Editing a minibinder against dTDP-4-dehydrorhamnose 3,5-epimerase

The starting design was a helical minibinder of 64 residues. Its second helix lay against several strands and loops of the target, a bacterial dTDP-4-dehydrorhamnose 3,5-epimerase, with the first helix alongside. All structures and binding effects described here were predicted by computation, and none was measured in a laboratory.

The target sequence was: MNVIAAPLADSLIFEPERFGDQRGFFQENFRVADYRLAGIEDELVQDNWSRSVKGVLRGMHFQHQAPQGKLISVMRGEIYDVAVDVRRHSANFGRWQAVVLSEYKPQQLWLPPGFAHGFLVLSDVADVIYKTSSYYNAACEGSFSWNDPKLAIHWPASPLHLSAKDASAPSFAQAMATLGKPE

The starting binder was: MREKYIKKAQKVFDELYKEDIEAYVFFVNAMSYANGLDLSEETFKKIIEALEKAAKEVLKEKKQ

Computed backbone of the complex, before any changes:
Amino acid sequence: MNVIAAPLADSLIFEPERFGDQRGFFQENFRVADYRLAGIEDELVQDNWSRSVKGVLRGMHFQHQAPQGKLISVMRGEIYDVAVDVRRHSANFGRWQAVVLSEYKPQQLWLPPGFAHGFLVLSDVADVIYKTSSYYNAACEGSFSWNDPKLAIHWPASPLHLSAKDASAPSFAQAMATLGKPE
Amino acid sequence: MREKYIKKAQKVFDELYKEDIEAYVFFVNAMSYANGLDLSEETFKKIIEALEKAAKEVLKEKKQ
């Protein structure tokens, strides 16, 4: 298991070993001890699978309370993955990063709790598996626009497909106004 | 005015997308990081122009 820093502080790229021959490959996709050795003490409690076609963009998504750490893998295809640091006291609050994840390169992206996440499908089909450190909670669901002009996230293409919810998501500023209000 | 320099460099980075997606992602992240720094307009311009020049050189090598 190789571990390298992703562009934003506290995000990491994990590189599991992949054993291949002419028939295909074997990869141990998740062994909790490897991530604990890298300093991830979050318990990954939920595993999600999405399948999306070319040009689908999903995002930008986060949870207001019980924020989710995410371990993101691509089982088929290729995505342009974007994360935004939404930890209110972070030196990188409102900064974004981009990473390409694909089935052809055994890389996994770790986003600690407090990042918003989205991705654009670059391949004809993408299968994304991601583990989360807390359960999905509809009452804590938050989102903001993928093309927010203040964030100025650079995507390699305009999306061909958005859900109605993602298409009508609020601005970054509006979403952050509701994030974790002080007591 | 940062937007002028960003827009010009992005045009070059976008040409890399089809030639070398790893280089494209590097330049996009580097410019995003620089844009987040408290830099004078003069220093920002010099940094973005250096990134643009490097991206043009990488693009030139990939098209040969």

On the binder's first helix, Gln10 and Asp14 met the target's His154, while Tyr17 rested against the target's Leu122 and Pro156. On the second, Ile21 touched the target's Val100, Glu22 paired with its Lys105, and Tyr24 and Val28 sat among the rings of its Tyr80, Trp96, His154 and Pro156. Further along, the binder's Asn29 and Ser32 hydrogen-bonded to the target's backbone at Ala98 and Trp96, respectively, and the backbone of binder Gly36 bonded to the target's Arg95.

The first variant, Y24W/V28L, was predicted to impair binding. Tryptophan kept the tyrosine's contacts with the target's Tyr80 and Pro156 but lost His154, while leucine kept the target's His154 and lost Trp96. Both edits added bulk, perhaps more than this patch could comfortably seat, and neither was kept.

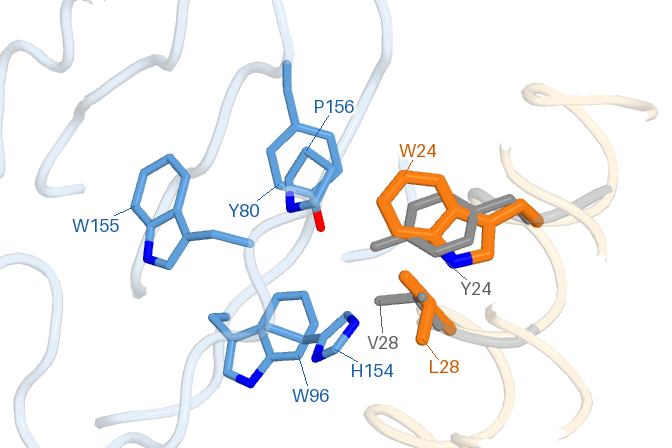
Y24W/V28L beside the target's Tyr80, Trp96, His154 and Pro156, with old side chains in gray, new ones in orange and target residues in blue. Here and below, any dashes link polar atoms that lie close in one sampled model; some don't hold up in repeat predictions, and the text doesn't count them.

Q10K/Y17K/V28F underperformed the starting design in silico by a wide margin. The original residues had leaned on the target's Trp96, Leu122, His154 and Pro156, whereas the variant could not be placed reliably. Lysines may have suited that largely uncharged surface poorly, or phenylalanine may have crowded it.

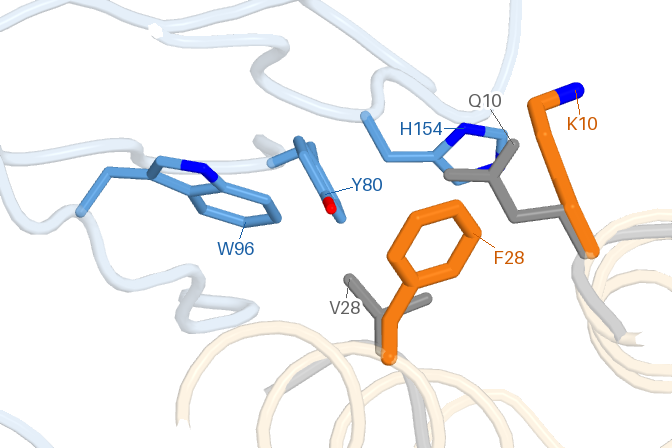
V28F and Q10K laid onto the earlier design's pose, near the target's Tyr80, Trp96 and His154.

E22Q/V25I/S32K was predicted to be very harmful. No dependable binding arrangement emerged. The edits removed the charge that paired with the target's Lys105, enlarged a valine that skimmed its strands, and put a long lysine where a small serine had bonded to the backbone of its Trp96. Any of these could have contributed.

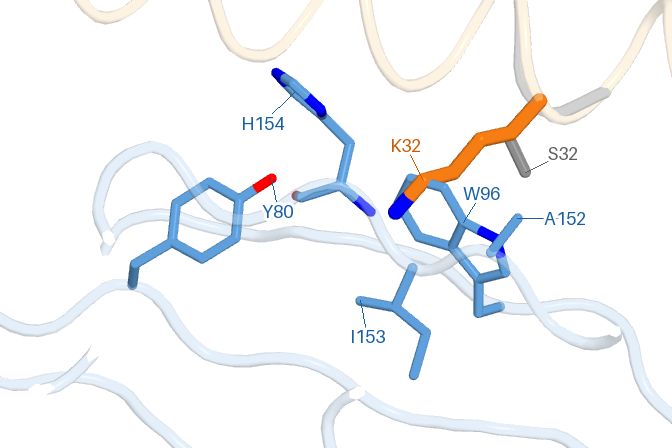
S32K superimposed on the earlier design's pose, with the target's Tyr80, Trp96 and His154.

V12A/Y24F/M31Q was predicted to improve binding and became the best design so far. Without the hydroxyl, binder Phe24 stayed against the target's Tyr80 and Pro156 but let go of His154, so the old hydrogen bond was apparently dispensable. Binder Tyr17 exchanged its contact with the target's Pro156 for a hydrogen bond to Glu78. Binder positions 12 and 31 had no lasting contact before or after, but might have influenced the helices, so the credit belonged to the three edits together.

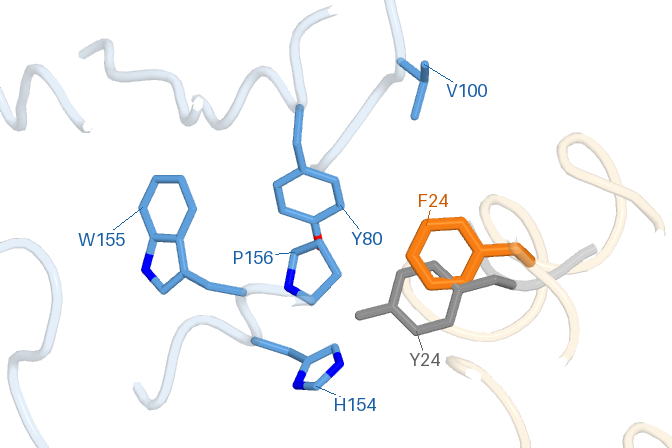
Y24F among the target's Tyr80, Val100, His154 and Pro156.

Made on that new background, I21V/F24V underperformed in silico. Binder Val21 still reached the target's Val100, but Val24 lost the ring's hold on the target's Tyr80 and Pro156. Binder Tyr17 also switched back from the target's Glu78 to Pro156. Most likely, valine was too short to do the work of an aromatic ring.

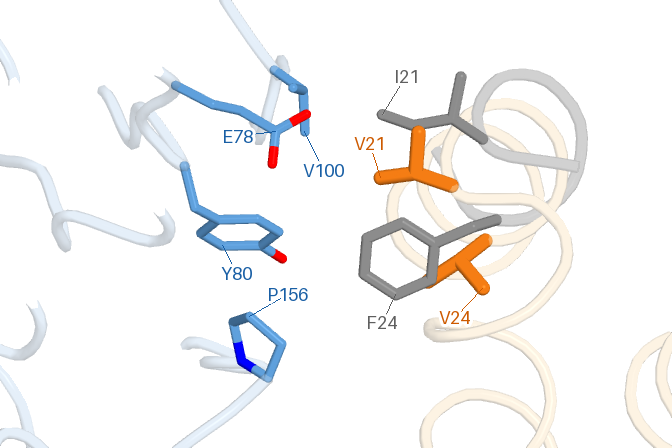
I21V/F24V with the target's Glu78, Tyr80, Val100 and Pro156.

E22Y/E42K outperformed the best design so far in silico, and both edits were carried forward. At binder position 22, the salt bridge gave way to a tyrosine lying against the target's Val100 and Lys105, plausibly because a ring can cover both a valine and the hydrocarbon stem of a lysine. Binder Phe24 gained contact with the target's His154, Val25 shifted from the target's Val100 to Tyr80, and Tyr17 left the target's Glu78 for Pro156. Lys42, on the binder's third helix, made no regular contact, though its contribution could not be separated.

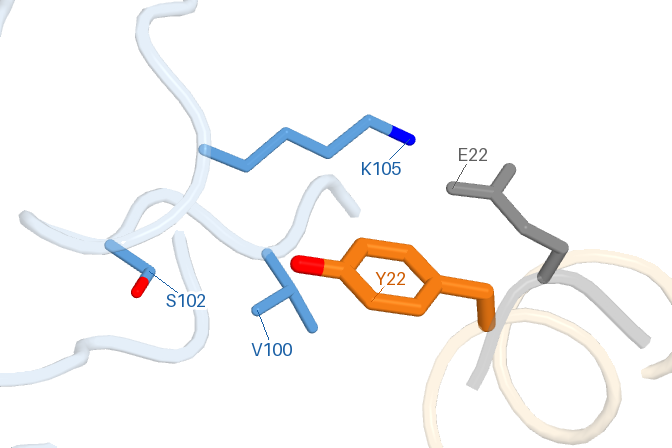
E22Y next to the target's Val100, Ser102 and Lys105.

V25L/N29V was predicted to impair binding severely. Binder Val25 had touched the target's Tyr80, and Asn29 had rested on the target's Pro7 while bonding to the backbone of Ala98. The variant had no trustworthy placement. A valine side chain cannot form that hydrogen bond, which offered one explanation, and the larger leucine offered another.

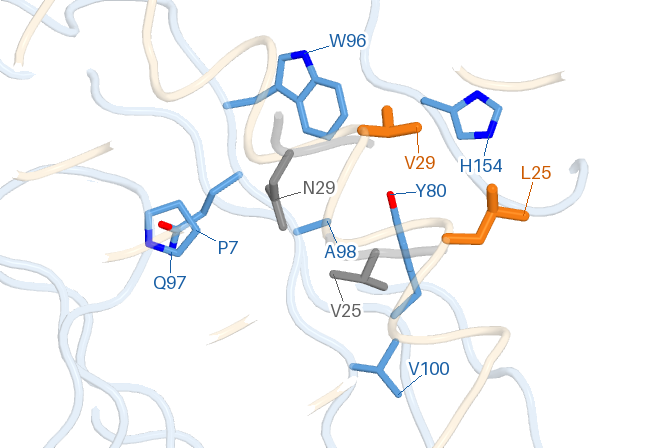
V25L/N29V with the target's Pro7, Tyr80 and Ala98.

Y22L/N29W also underperformed badly in silico, and its position on the target was uncertain. Leucine replaced the ring beside the target's Val100 and Lys105, while tryptophan replaced the compact amide at its Ala98. So large a side chain may not have fitted that close to a strand.

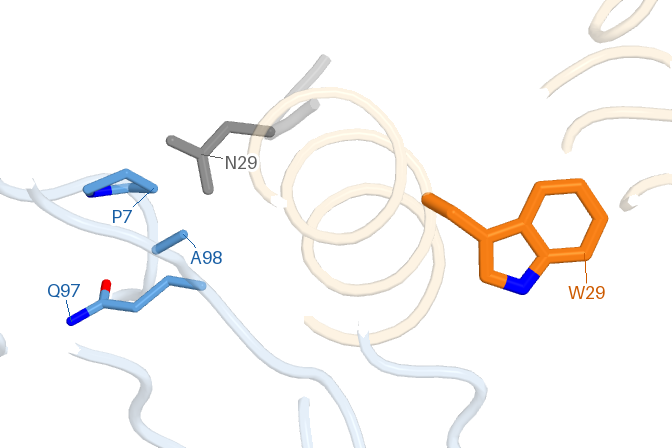
N29W laid onto the earlier design's pose, by the target's Pro7, Gln97 and Ala98.

The single edit V28A was predicted to be harmful. Valine had spanned the target's Trp96 and His154, but alanine reached only Trp96, and binder Tyr22 also came away from the target's Val100 and Lys105. Valine's extra carbons seemed to help seat the helix as a whole.

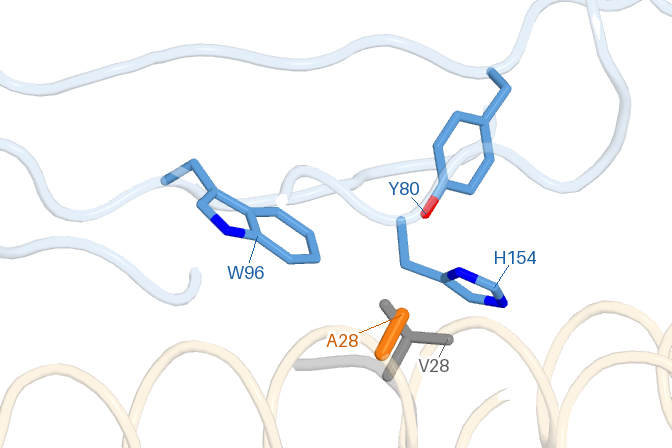
V28A facing the target's Tyr80, Trp96 and His154.

G36S, at the end of the second helix, was predicted to be harmless but brought no gain and was not kept. Glycine had only grazed the target's Arg95 in this design, while serine lay against it and formed a hydrogen bond. The contacts did not explain why this made so little difference.

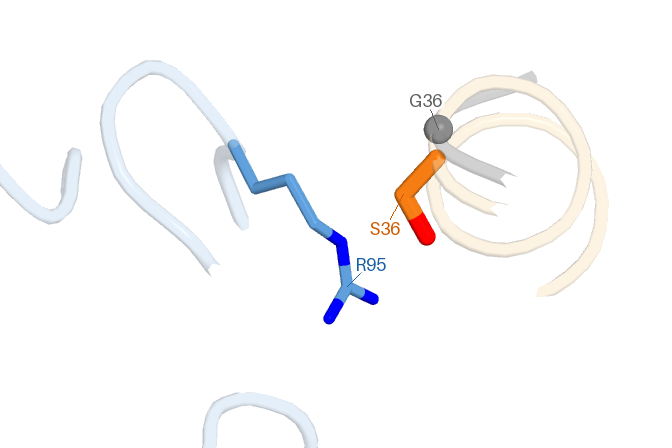
G36S beside the target's Arg95.

For V25I/N29T, the prediction was greatly impaired binding. The modelling could not settle where the binder sat. Threonine is polar, but shorter than asparagine and branched near the backbone, so it may have missed the target's Ala98. Isoleucine could also have crowded the target's Tyr80, where valine had fitted.

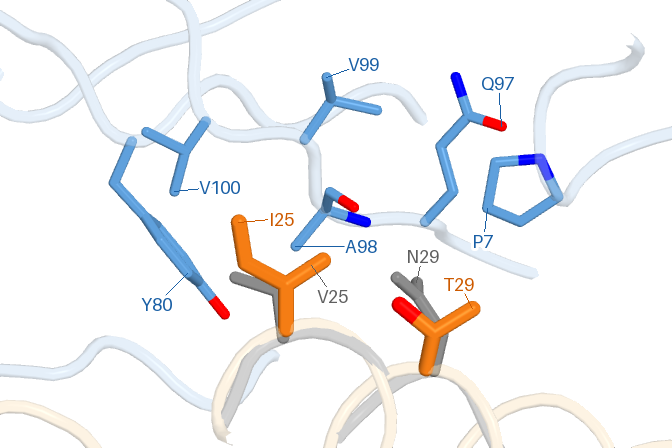
V25I/N29T superimposed on the earlier design's pose, with the target's Pro7, Tyr80, Ala98 and Val100.

L37M left predicted binding about the same and was set aside. In the loop after the binder's second helix, methionine merely brushed the target's Arg95, as leucine had. Presumably neither nonpolar side chain had much to offer a charged neighbor.

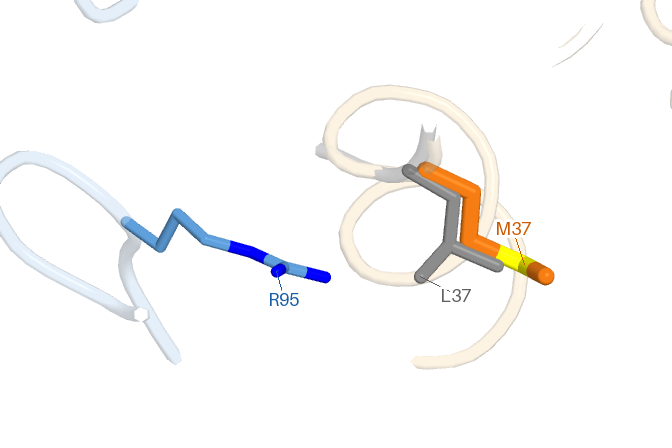
L37M near the target's Arg95.

L37E was predicted to be helpful and was carried forward. Where leucine had hardly reached the target's Arg95, glutamate formed a salt bridge with it. This edit stood alone, so the gain was its own, and the comparison with methionine pointed to the negative charge as the reason.

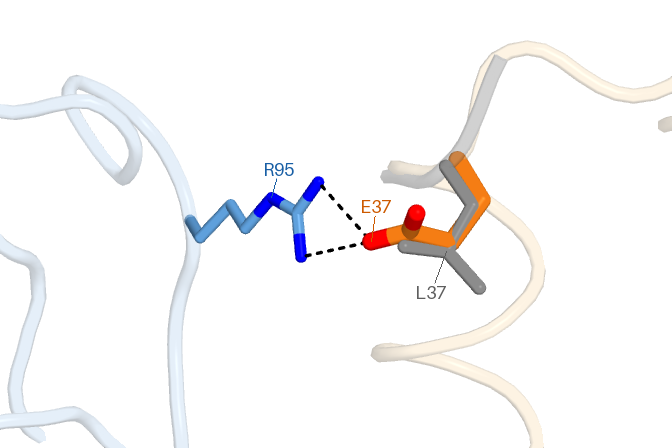
L37E near the target's Arg95.

D14N/N29G was predicted to be very harmful, leaving no reliable picture of the complex. Binder Asp14 had hydrogen-bonded to the target's His154, and asparagine removed its charge. Glycine at binder position 29 had no side chain to offer the target's Pro7 or Ala98, and may also have loosened the helix.

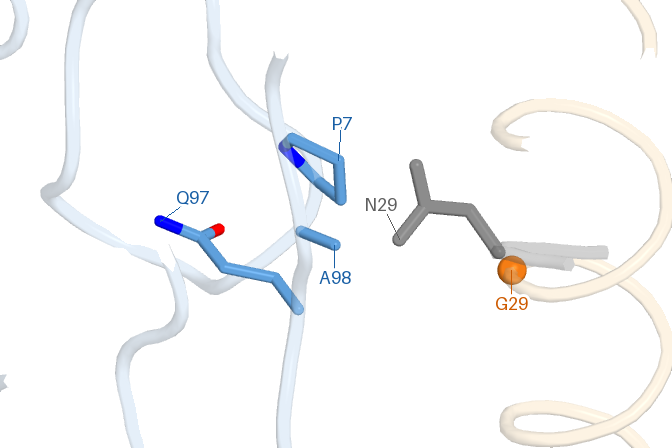
N29G with the target's Pro7, Gln97 and Ala98.

G36S, now tried next to binder Glu37, again performed about as well in silico as the best design so far. Here the glycine backbone had been hydrogen-bonded to the target's Arg95, and serine touched that arginine without the bond. The exchange appeared roughly even, and glycine stayed.

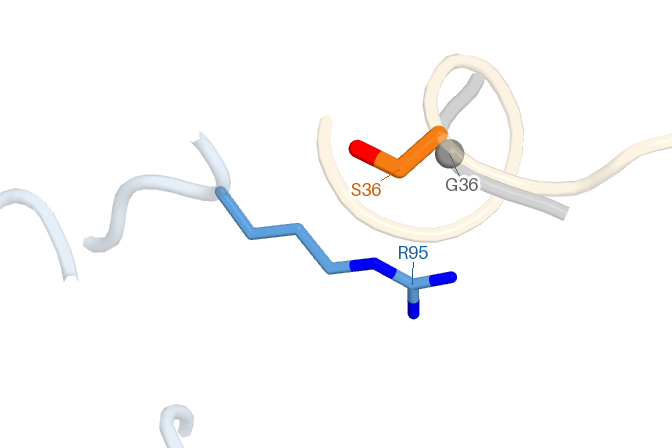
G36S next to the target's Arg95.

F24P was predicted to impair binding greatly. Phenylalanine had nestled against the target's Tyr80, His154 and Pro156, and proline kept none of these contacts. Binder Gln10 lost its hydrogen bond to the target's His154, and binder Val25 left the target's Tyr80. New contacts from binder Tyr22 and Tyr33 to the target's Ser102 and Arg95, respectively, did not compensate. Besides removing the aromatic ring, proline probably disturbed the helix.

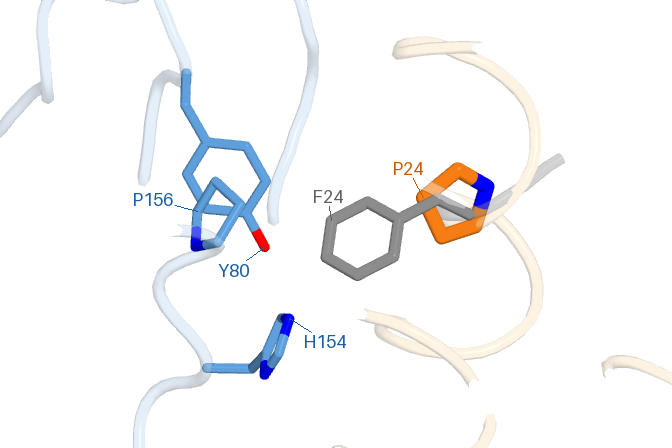
F24P facing the target's Tyr80, His154 and Pro156.

F24M/N29Q/E37R underperformed sharply in silico and could not be positioned with any certainty. It removed the ring beside the target's Tyr80, lengthened the amide that had reached its Ala98, and replaced the acidic partner of its Arg95 with a like charge. Each was a plausible cause.

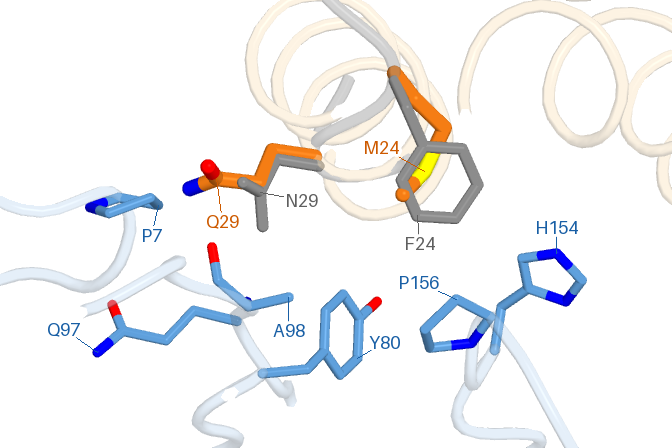
F24M/N29Q laid onto the earlier design's pose, with the target's Pro7, Tyr80, Ala98, His154 and Pro156.

Y22E/V28A was predicted to be harmful. Glutamate restored the salt bridge to the target's Lys105 but gave up its Val100, and alanine again kept the target's Trp96 while losing His154. Binder Gln10 lost its hydrogen bond to the target's His154, and binder Val25 its contact with the target's Tyr80. Binder Glu3, Phe13 and Gln31 picked up the target's Pro149, His154 and Ala152 backbone, respectively, which apparently did not offset the losses.

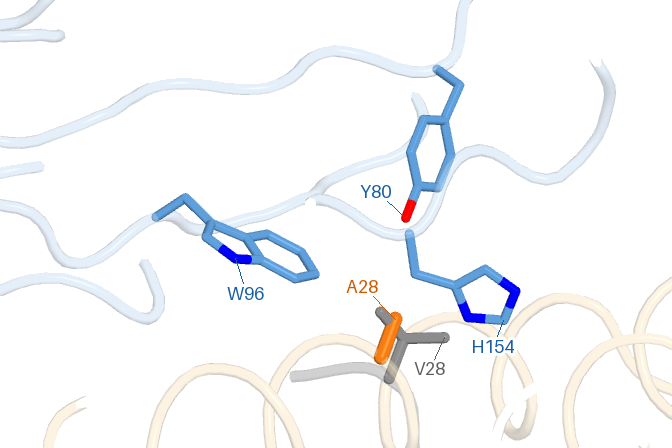
V28A near the target's Tyr80, Trp96 and His154.

The best design overall carried V12A/E22Y/Y24F/M31Q/L37E/E42K. It far outperformed the starting design in silico, and its interface was predicted with confidence.

The final binder was: MREKYIKKAQKAFDELYKEDIYAFVFFVNAQSYANGEDLSEKTFKKIIEALEKAAKEVLKEKKQ

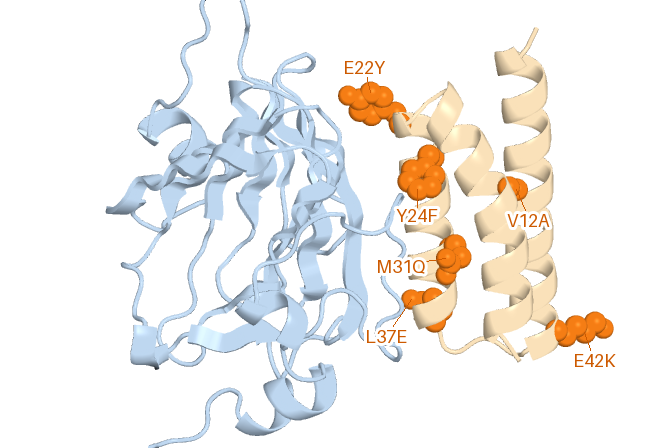
The whole final complex, with the target in pale blue, the binder in pale orange and the side chains that differ from the start as orange spheres.

Against this target, the predictions favored an interface carried by the binder's second helix, supported by Gln10, Asp14 and Tyr17 from the first. At its center they favored phenylalanine at position 24 against the target's Tyr80, His154 and Pro156, with compact valines at 25 and 28. Near the target's Val100 and Lys105, the best design had a nonpolar Ile21 and an aromatic Tyr22. Small hydrogen-bonding side chains, binder Asn29 and Ser32, appeared to suit the target's strand backbone. Beside the target's Arg95, binder position 36 accepted glycine or serine, and position 37 did best with a negative charge.

The predictions argued against proline or a small residue at binder position 24, and against shrinking or enlarging Val28. Every variant that changed binder Val25, Asn29 or Ser32 fared far worse, although none of those positions was edited alone. What they favored was a closely fitted nonpolar center, compact polar side chains along the target's strand, and an acid facing its Arg95.